Editing a helical minibinder against MraZ

The target was the transcriptional regulator MraZ from Oceanobacillus iheyensis: MFMGEFLHSIDTKGRIIVPSKFRDNLGSSFVVTRGLDKCLFAYPMDEWKILEEKLKQLPLTKKDARAFTRFFFSGAIECEVDKQGRINIPANLRNYAGLEKDCNVIGVSNRVEFWANDAWEDYVTESEDSFAEIAENLMDFDI

The starting design was a 63-residue minibinder: HHSSGSSSSEEREQRIIEMLFDRIDELMEFLKNEDDKGSPEYRIARRAAIDVMEMLLEVLMAN

The two are predicted to dock like this:
Amino acid sequence: MFMGEFLHSIDTKGRIIVPSKFRDNLGSSFVVTRGLDKCLFAYPMDEWKILEEKLKQLPLTKKDARAFTRFFFSGAIECEVDKQGRINIPANLRNYAGLEKDCNVIGVSNRVEFWANDAWEDYVTESEDSFAEIAENLMDFDI
Amino acid sequence: HHSSGSSSSEEREQRIIEMLFDRIDELMEFLKNEDDKGSPEYRIARRAAIDVMEMLLEVLMAN
Repeated sequence: MFMGEFLHSIDTKGRIIVPSKFRDNLGSSFVVTRGLDKCLFAYPMDEWKILEEKLKQLPLTKKDARAFTRFFFSGAIECEVDKQGRINIPANLRNYAGLEKDCNVIGVSNRVEFWANDAWEDYVTESEDSFAEIAENLMDFDI
Repeated sequence: HHSSGSSSSEEREQRIIEMLFDRIDELMEFLKNEDDKGSPEYRIARRAAIDVMEMLLEVLMAN
């Protein structure tokens, strides 16, 4: 179970602190891959195995099921936490998520997410605007 | 008699997964064919596609 958000910096070599609150449940080794928004997903090994098993059960005759599976597996790497509590995020994943300096490291139930701070703030702002629009539409419904 | 309730529950989950993929396919086809990636229509469809893919992950990981 992961919850909370933590601000950490990524260095020019791609190393970033794993928040101490997340280390026990992530373990010393875990999988990092592309997120669905412009972020990265990090799964403990046991959660990654569940996702892997479920993706293998998808109907591979469907083009989008194959694409969904390839999206997660082709970018996935196993990261090891070093003595300072850091992992190294390779350049392709840093470029995908725009990780350059300040990052928000977010707990989201069964996974951790790595966001560029600006991207996270934009996501939060957009979500607040969408909620207000949804609430207006609900007031128009006949109950 | 050999009826099973667990079979219908797994069939319902599989139907939900298929419906989510059908929706993803529709959205991805629209996004692929839209020339103006800065348009409101493109941005709305992109957000919808991400949301549907998040729903798919939730369904997959819930079991």

The site combined a hydrophobic patch (target L36, I50, L51, L58, F68 and F72) with charged neighbours (D37, K54, K62, D64 and R111). The binder's first helix set F21, D22 and D25 against the stretch from target L58 to F68. Its second helix ran from R47, paired with target D37 and E126, across the patch to M61. Every structure and outcome here was computed, and none was measured. Edits always refer to binder residues.

1. Q14I/E54L left predicted affinity about unchanged. Binder position 14, in the first helix, had only grazed target P59. At 54, leucine kept the contact with target L36 and gave up both a salt bridge to R111 and unfavourable proximity to the acidic D37 and E113, changes that may have cancelled. The starting sequence remained the working design.

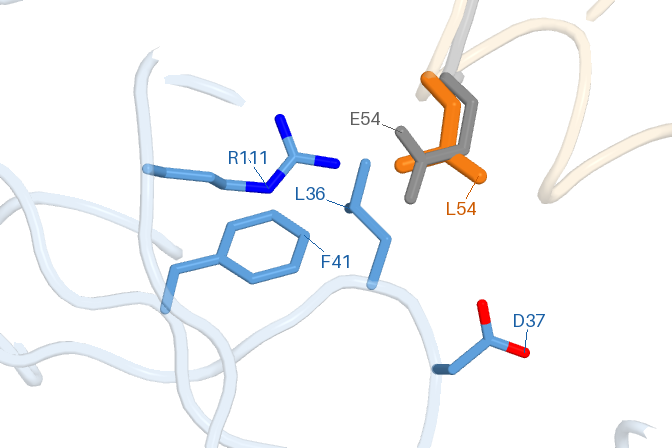
E54L near target L36, D37, F41 and R111, with the old side chain gray, the new one orange and target residues blue. In every panel, a dashed line is a polar contact in that particular model; the discussion ignores those that don't recur across predictions.

2. D25S/M53Q/L60I gave a predicted gain and became the working design. Binder D25 had placed its negative charge beside target D64; serine offered a hydrogen bond without that repulsion. On the second helix, Q53 still lay against target L36 and F68, and I60 against target K54, although binder I50 lost touch with L36 and binder L57 with F68. Charge relief was a plausible benefit, but this mutant could not apportion credit.

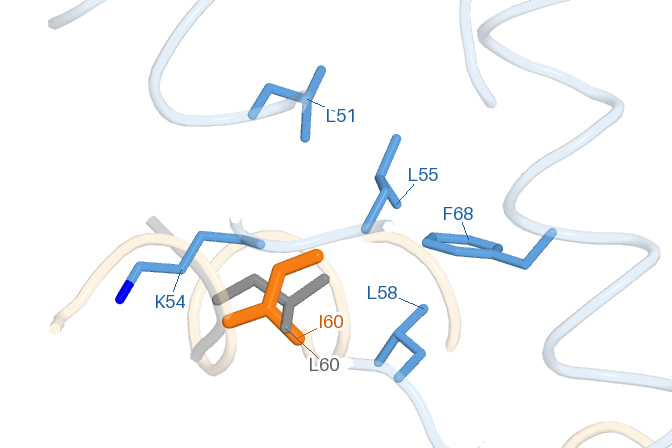
L60I among target L51, K54, L55, L58 and F68.

3. I50Y/I60M/M61E brought a large predicted loss, with no reliable bound structure. Binder M61 had rested on target I50 and L51, a poor setting for a carboxylate, which is costly to strip of water. The bulkier tyrosine near target D37 or the methionine near target K54 could also have contributed.

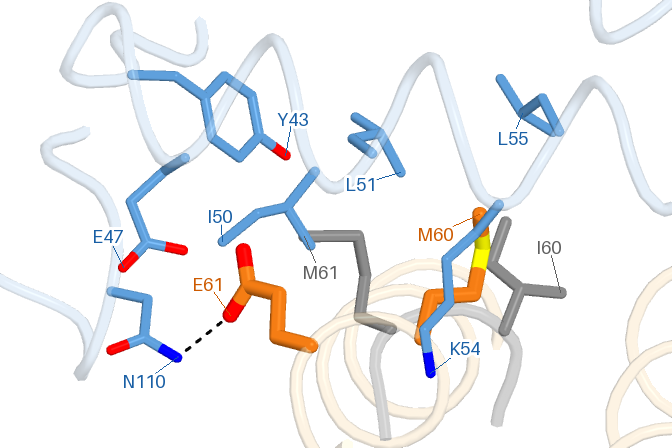
M61E and I60M near target E47, I50, L51, K54 and L55.

4. F21Y/I50Q/Q53V was predicted to destabilize the complex severely, and the binder could not be placed with confidence. The edits added a hydroxyl to the ring lying against target L58 and F68, made the residue beside target D37 polar, and shortened the side chain reaching target L36 and F68. Any of these might have spoiled the fit.

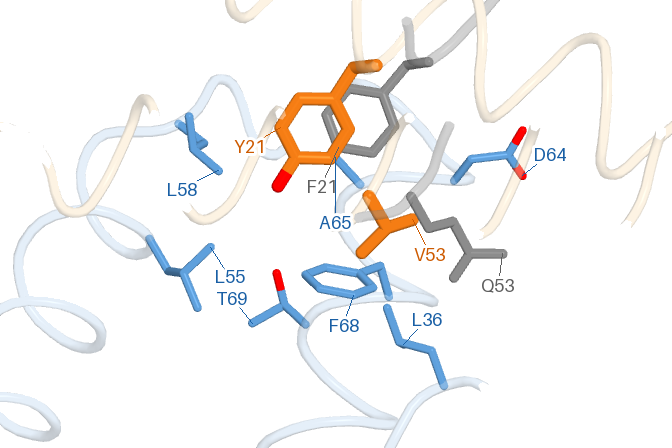
F21Y and Q53V with target L36, L58, D64, A65 and F68.

5. With I50V/L56F, the modelled interface deteriorated sharply and its geometry became uncertain. Binder L56 had packed against target F68, where a rigid ring may have lacked room. Valine also trimmed the side chain that had touched target D37, so the cause remained open.

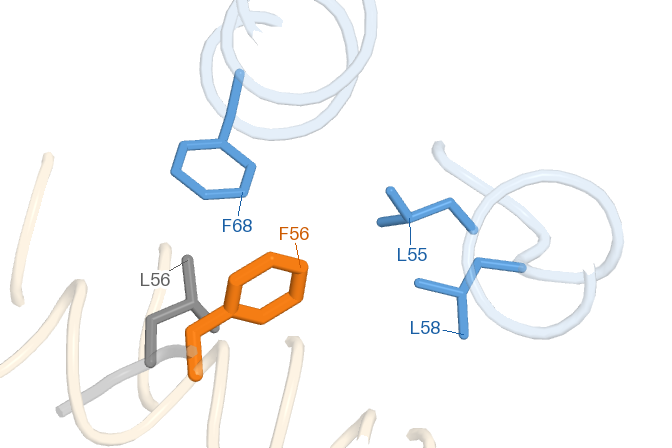
L56F beside target L55, L58 and F68.

6. H2N/G5S/M55F made no appreciable predicted difference and was not kept. Binder positions 2 and 5 lay near the N-terminus and 55 in the second helix. None held a steady contact with the target before or after, which probably explains why even a new aromatic ring was tolerated.

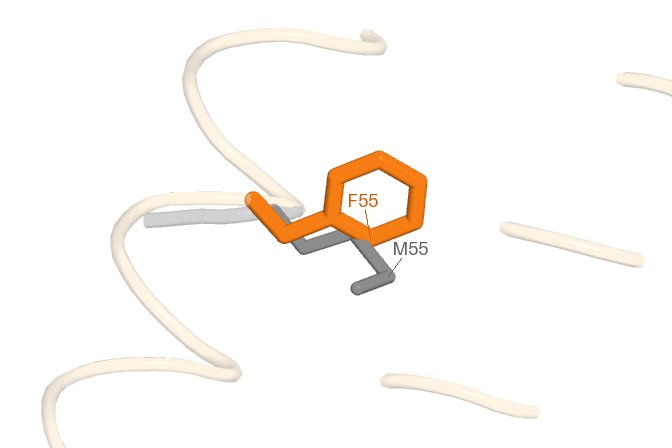
M55F, with no target residue close enough to be drawn.

7. I17V/E18W/I60E was expected to reduce affinity greatly, and no convincing complex emerged. Binder I17 had only brushed target L58 and P59, and E18 only K62. Glutamate at 60 might seem a good partner for target K54, but isoleucine had packed against that lysine, whose long stem is hydrocarbon. Losing this packing, or introducing the bulky tryptophan, may have been responsible.

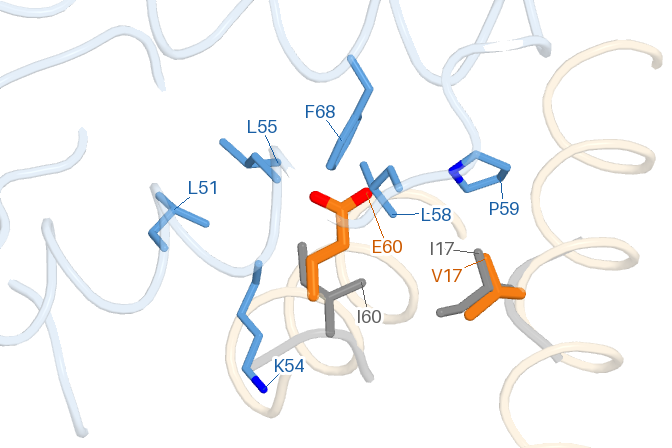
I60E and I17V laid onto the earlier design's pose, near target K54, L55, L58 and P59.

8. For R47E/E54V/L57R, the predicted loss was large, leaving no dependable binding mode. Binder R47 had formed salt bridges with target D37 and E126, so glutamate would face like charges. L57R put a charge where leucine had met target L36, and E54V shortened another neighbour of L36. Several liabilities thus arrived together.

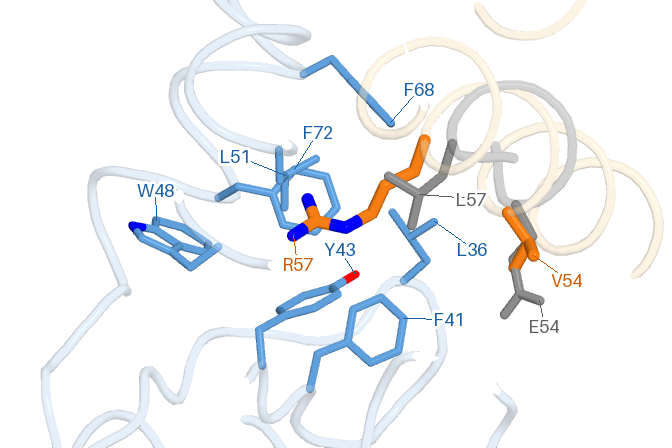
L57R and E54V laid onto the earlier design's pose, near target L36, F41, F68 and F72.

9. S25D/M61N was predicted to destabilize the complex badly, and its arrangement was unresolved. Aspartate restored the negative charge beside target D64, while the short, polar asparagine replaced the methionine covering target I50 and L51. Because the starting design had bound confidently enough to show contacts in the model with D25, suspicion fell more on M61N, though it was not tested alone.

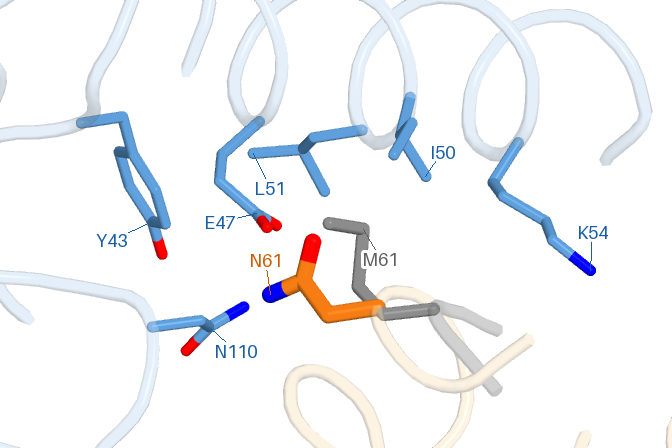
M61N near target Y43, E47, I50, L51 and K54.

10. F21L/E34I improved the modelled interface, and both edits entered the working design. Binder F21 had touched target L58, D64, A65 and F68. The smaller leucine kept D64 and A65 but exchanged the others for P59 and K62, and binder I50 regained target L36. Position 34, in a binder loop, had no steady target contact either way. Better seating by leucine was the likelier explanation, although an indirect effect of E34I could not be excluded.

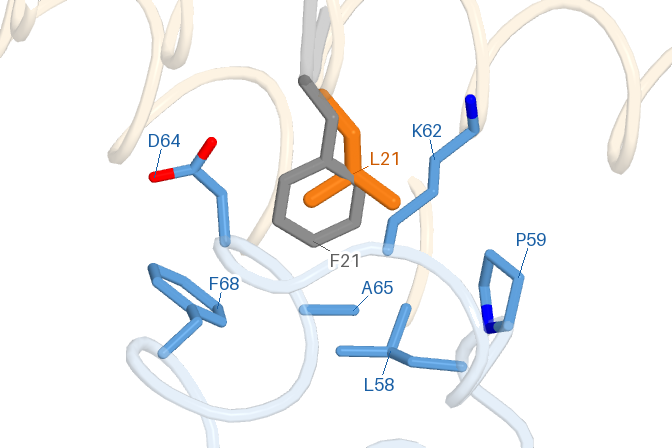
F21L among target L58, P59, K62, D64, A65 and F68.

11. S25R/R47G produced a predicted loss. Binder R25 formed a salt bridge with target D64 in place of serine's hydrogen bond. Glycine at 47, however, gave up the salt bridges to target D37 and E126 and the packing against Y123; it also tends to weaken helices. Those costs probably outweighed any benefit from the new charge pair.

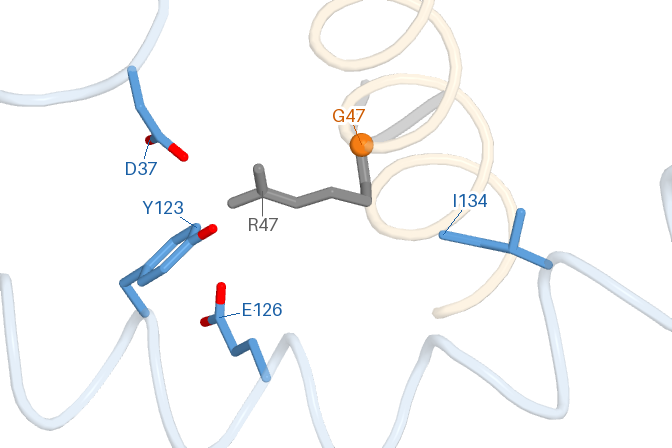
R47G with target D37, Y123, E126 and I134.

12. R23Q/Q53V was expected to reduce affinity sharply, and no trustworthy placement was found. Binder R23, in the first helix, had no steady target contact, whereas Q53 had lain against target L36 and F68. This pointed toward valine, also present in mutant 4, though it did not isolate that edit.

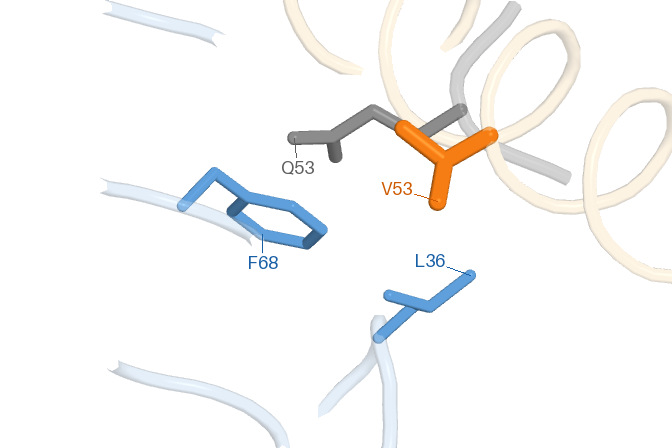
Q53V beside target L36 and F68.

13. F30M had essentially no predicted effect, and the working design stood. Neither side chain at this position in the binder's first helix engaged the target steadily, so there was little interface to alter.

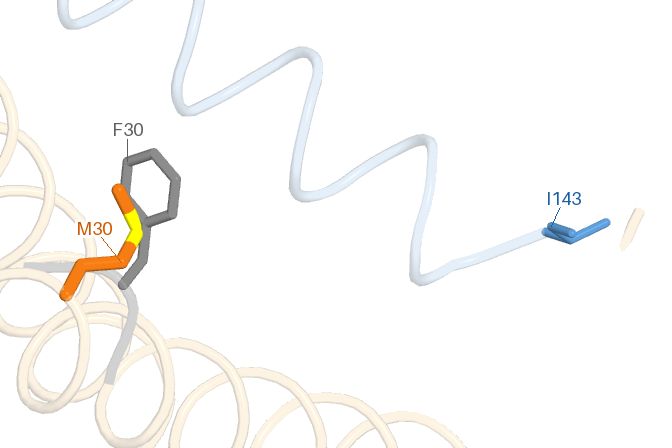
F30M with target I143.

14. Q53I alone caused a large predicted loss. Isoleucine still touched target L36 and F68, but contacts changed on the binder's first helix: E18 left target K62, L21 left D64 and A65, and M28 met D64. Like valine, isoleucine branches at the beta carbon, next to the backbone, whereas glutamine and methionine do not. That bulk may have shifted how the binder sat, suggesting that shape mattered more here than hydrophobicity.

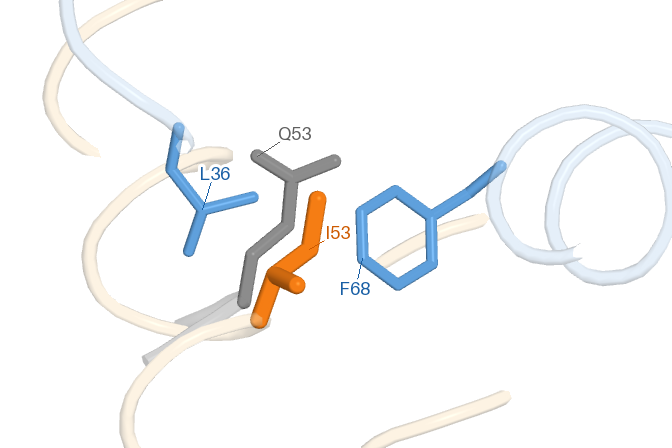
Q53I beside target L36 and F68.

15. With R47L/E54D/I60M, the modelled interface deteriorated greatly. Binder L47 touched target Y123 and E126 but could form no salt bridges. The shorter D54 kept its pairing with target R111 and lost L36, while M60 added target L58 to K54 and L55. Binder L21 also lost target D64. New contacts elsewhere, including a salt bridge from binder R46 to target D37, evidently did not compensate.

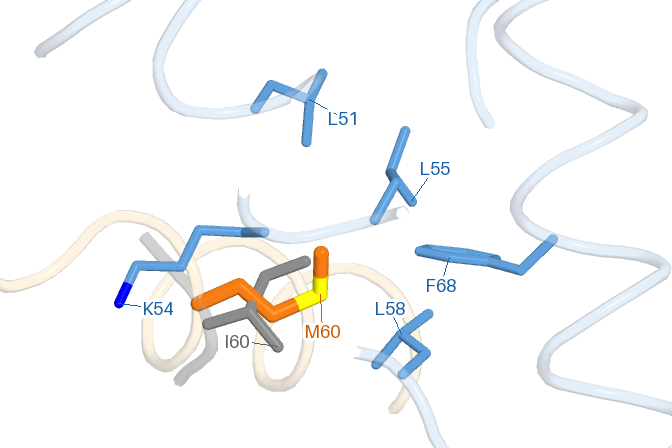
I60M among target L51, K54, L55, L58 and F68.

16. Q53M/I60L, a return to the starting residues at both positions, was predicted to destabilize the complex. Binder M53 met target L36 and F68 as glutamine had. L60 kept target K54 but traded L55 for L58, and binder I24 lost target D64. These modest changes did not clearly explain the result, but the Q53/I60 pair was evidently preferred in this background.

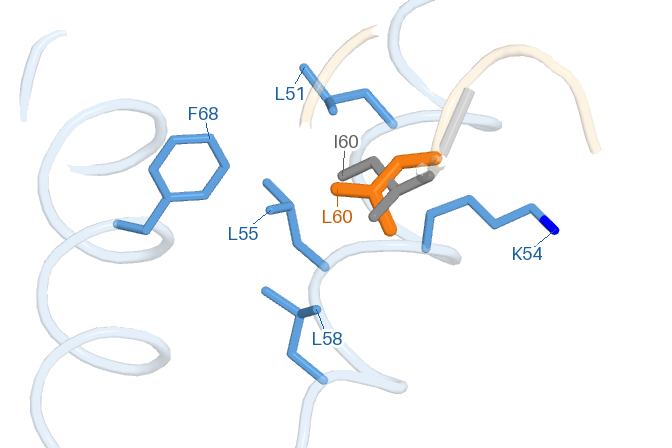
I60L among target L51, K54, L55, L58 and F68.

17. N63S left expected affinity about level and was not carried forward. The binder's terminal asparagine had only skimmed target K54, whereas serine made hydrogen bonds to it, including through the backbone. At a probably mobile chain end, such bonds may gain little over bonds to water.

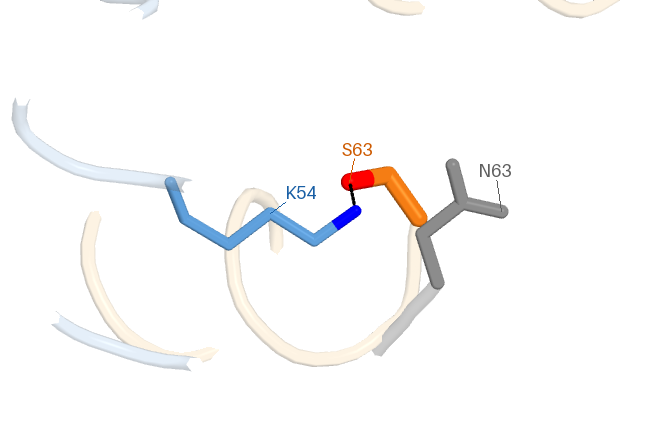
N63S beside target K54.

18. E54Y was expected to enhance affinity and joined the working design. Glutamate had touched target L36 and paired with R111. Tyrosine gave up that salt bridge but packed against L36, D37 and F41, and hydrogen-bonded to both the backbone and side chain of D37. This combination of a ring and a hydrogen-bond donor apparently outweighed the contacts lost elsewhere: binder R47 with target E126, binder I50 with D37, and binder L57 with L36.

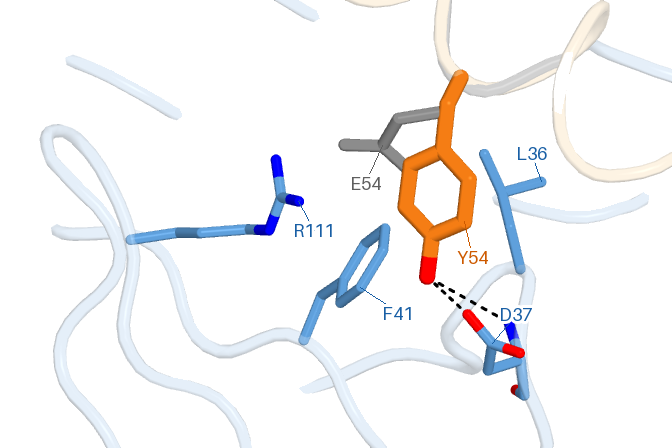
E54Y with target L36, D37, F41 and R111.

19. Y54F/N63D resulted in a predicted loss and was set aside. Phenylalanine retained target L36 and F41 but lost the packing and hydrogen bonds with D37. Binder D63 exchanged a backbone hydrogen bond to target K54 for a salt bridge, and binder L57 regained target L36. Since position 63 had tolerated serine, the missing hydroxyl was the likelier cause, though N63D could have contributed.

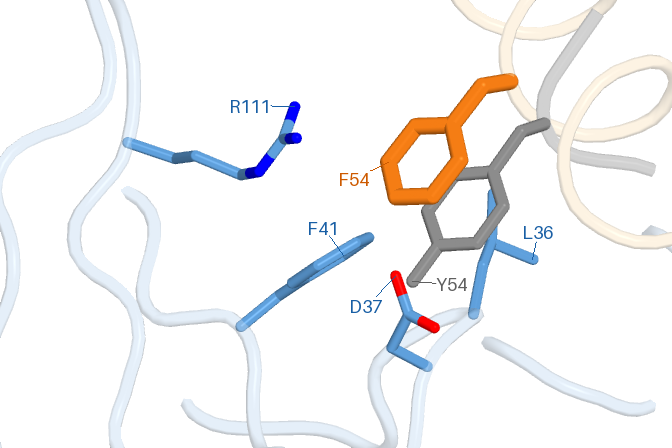
Y54F with target L36, D37, F41 and R111.

The best design was mutant 18, carrying F21L/D25S/E34I/M53Q/E54Y/L60I, with a confidently modelled interface and a large predicted gain over the start: HHSSGSSSSEEREQRIIEMLLDRISELMEFLKNIDDKGSPEYRIARRAAIDVQYMLLEVIMAN

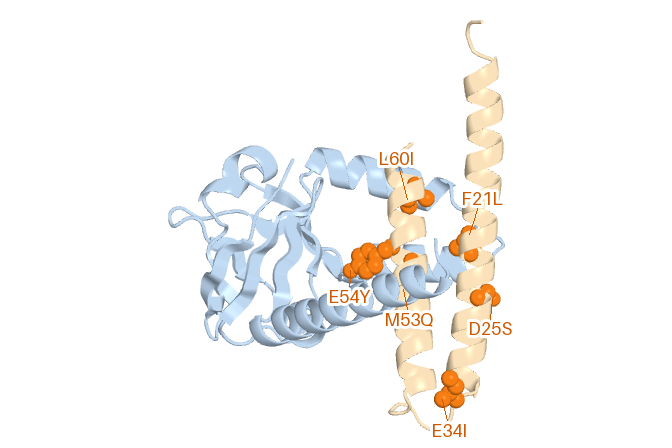
The final complex, with the target pale blue, the binder pale orange and side chains that differ from the start as orange spheres.

For this target, the predictions favour a second binder helix that covers the hydrophobic patch and engages D37. The clearest preferences are at binder 54, for a tyrosine that packs on target L36 and F41 while hydrogen-bonding to D37, and at 53, for glutamine over a beta-branched residue against L36 and F68. Evidence from combined edits supports arginine at 47 for target D37, and aliphatic side chains at binder 50, 56, 60 and 61 for target L36, F68, K54/L55 and I50/L51 respectively. On the first helix, the favoured arrangement has L21 against the target's P59 to A65 stretch, D22 paired with K62, and a small, neutral hydrogen-bonding residue at 25 beside D64.

The predictions argue against valine or isoleucine at 53 and, less directly, against removing the positive charge at 47, placing acids beside target D37 or D64, or putting charged or polar residues at binder 57, 60 and 61. Most edits away from the interface changed little, and an added salt bridge or hydrogen bond did not by itself ensure a predicted gain.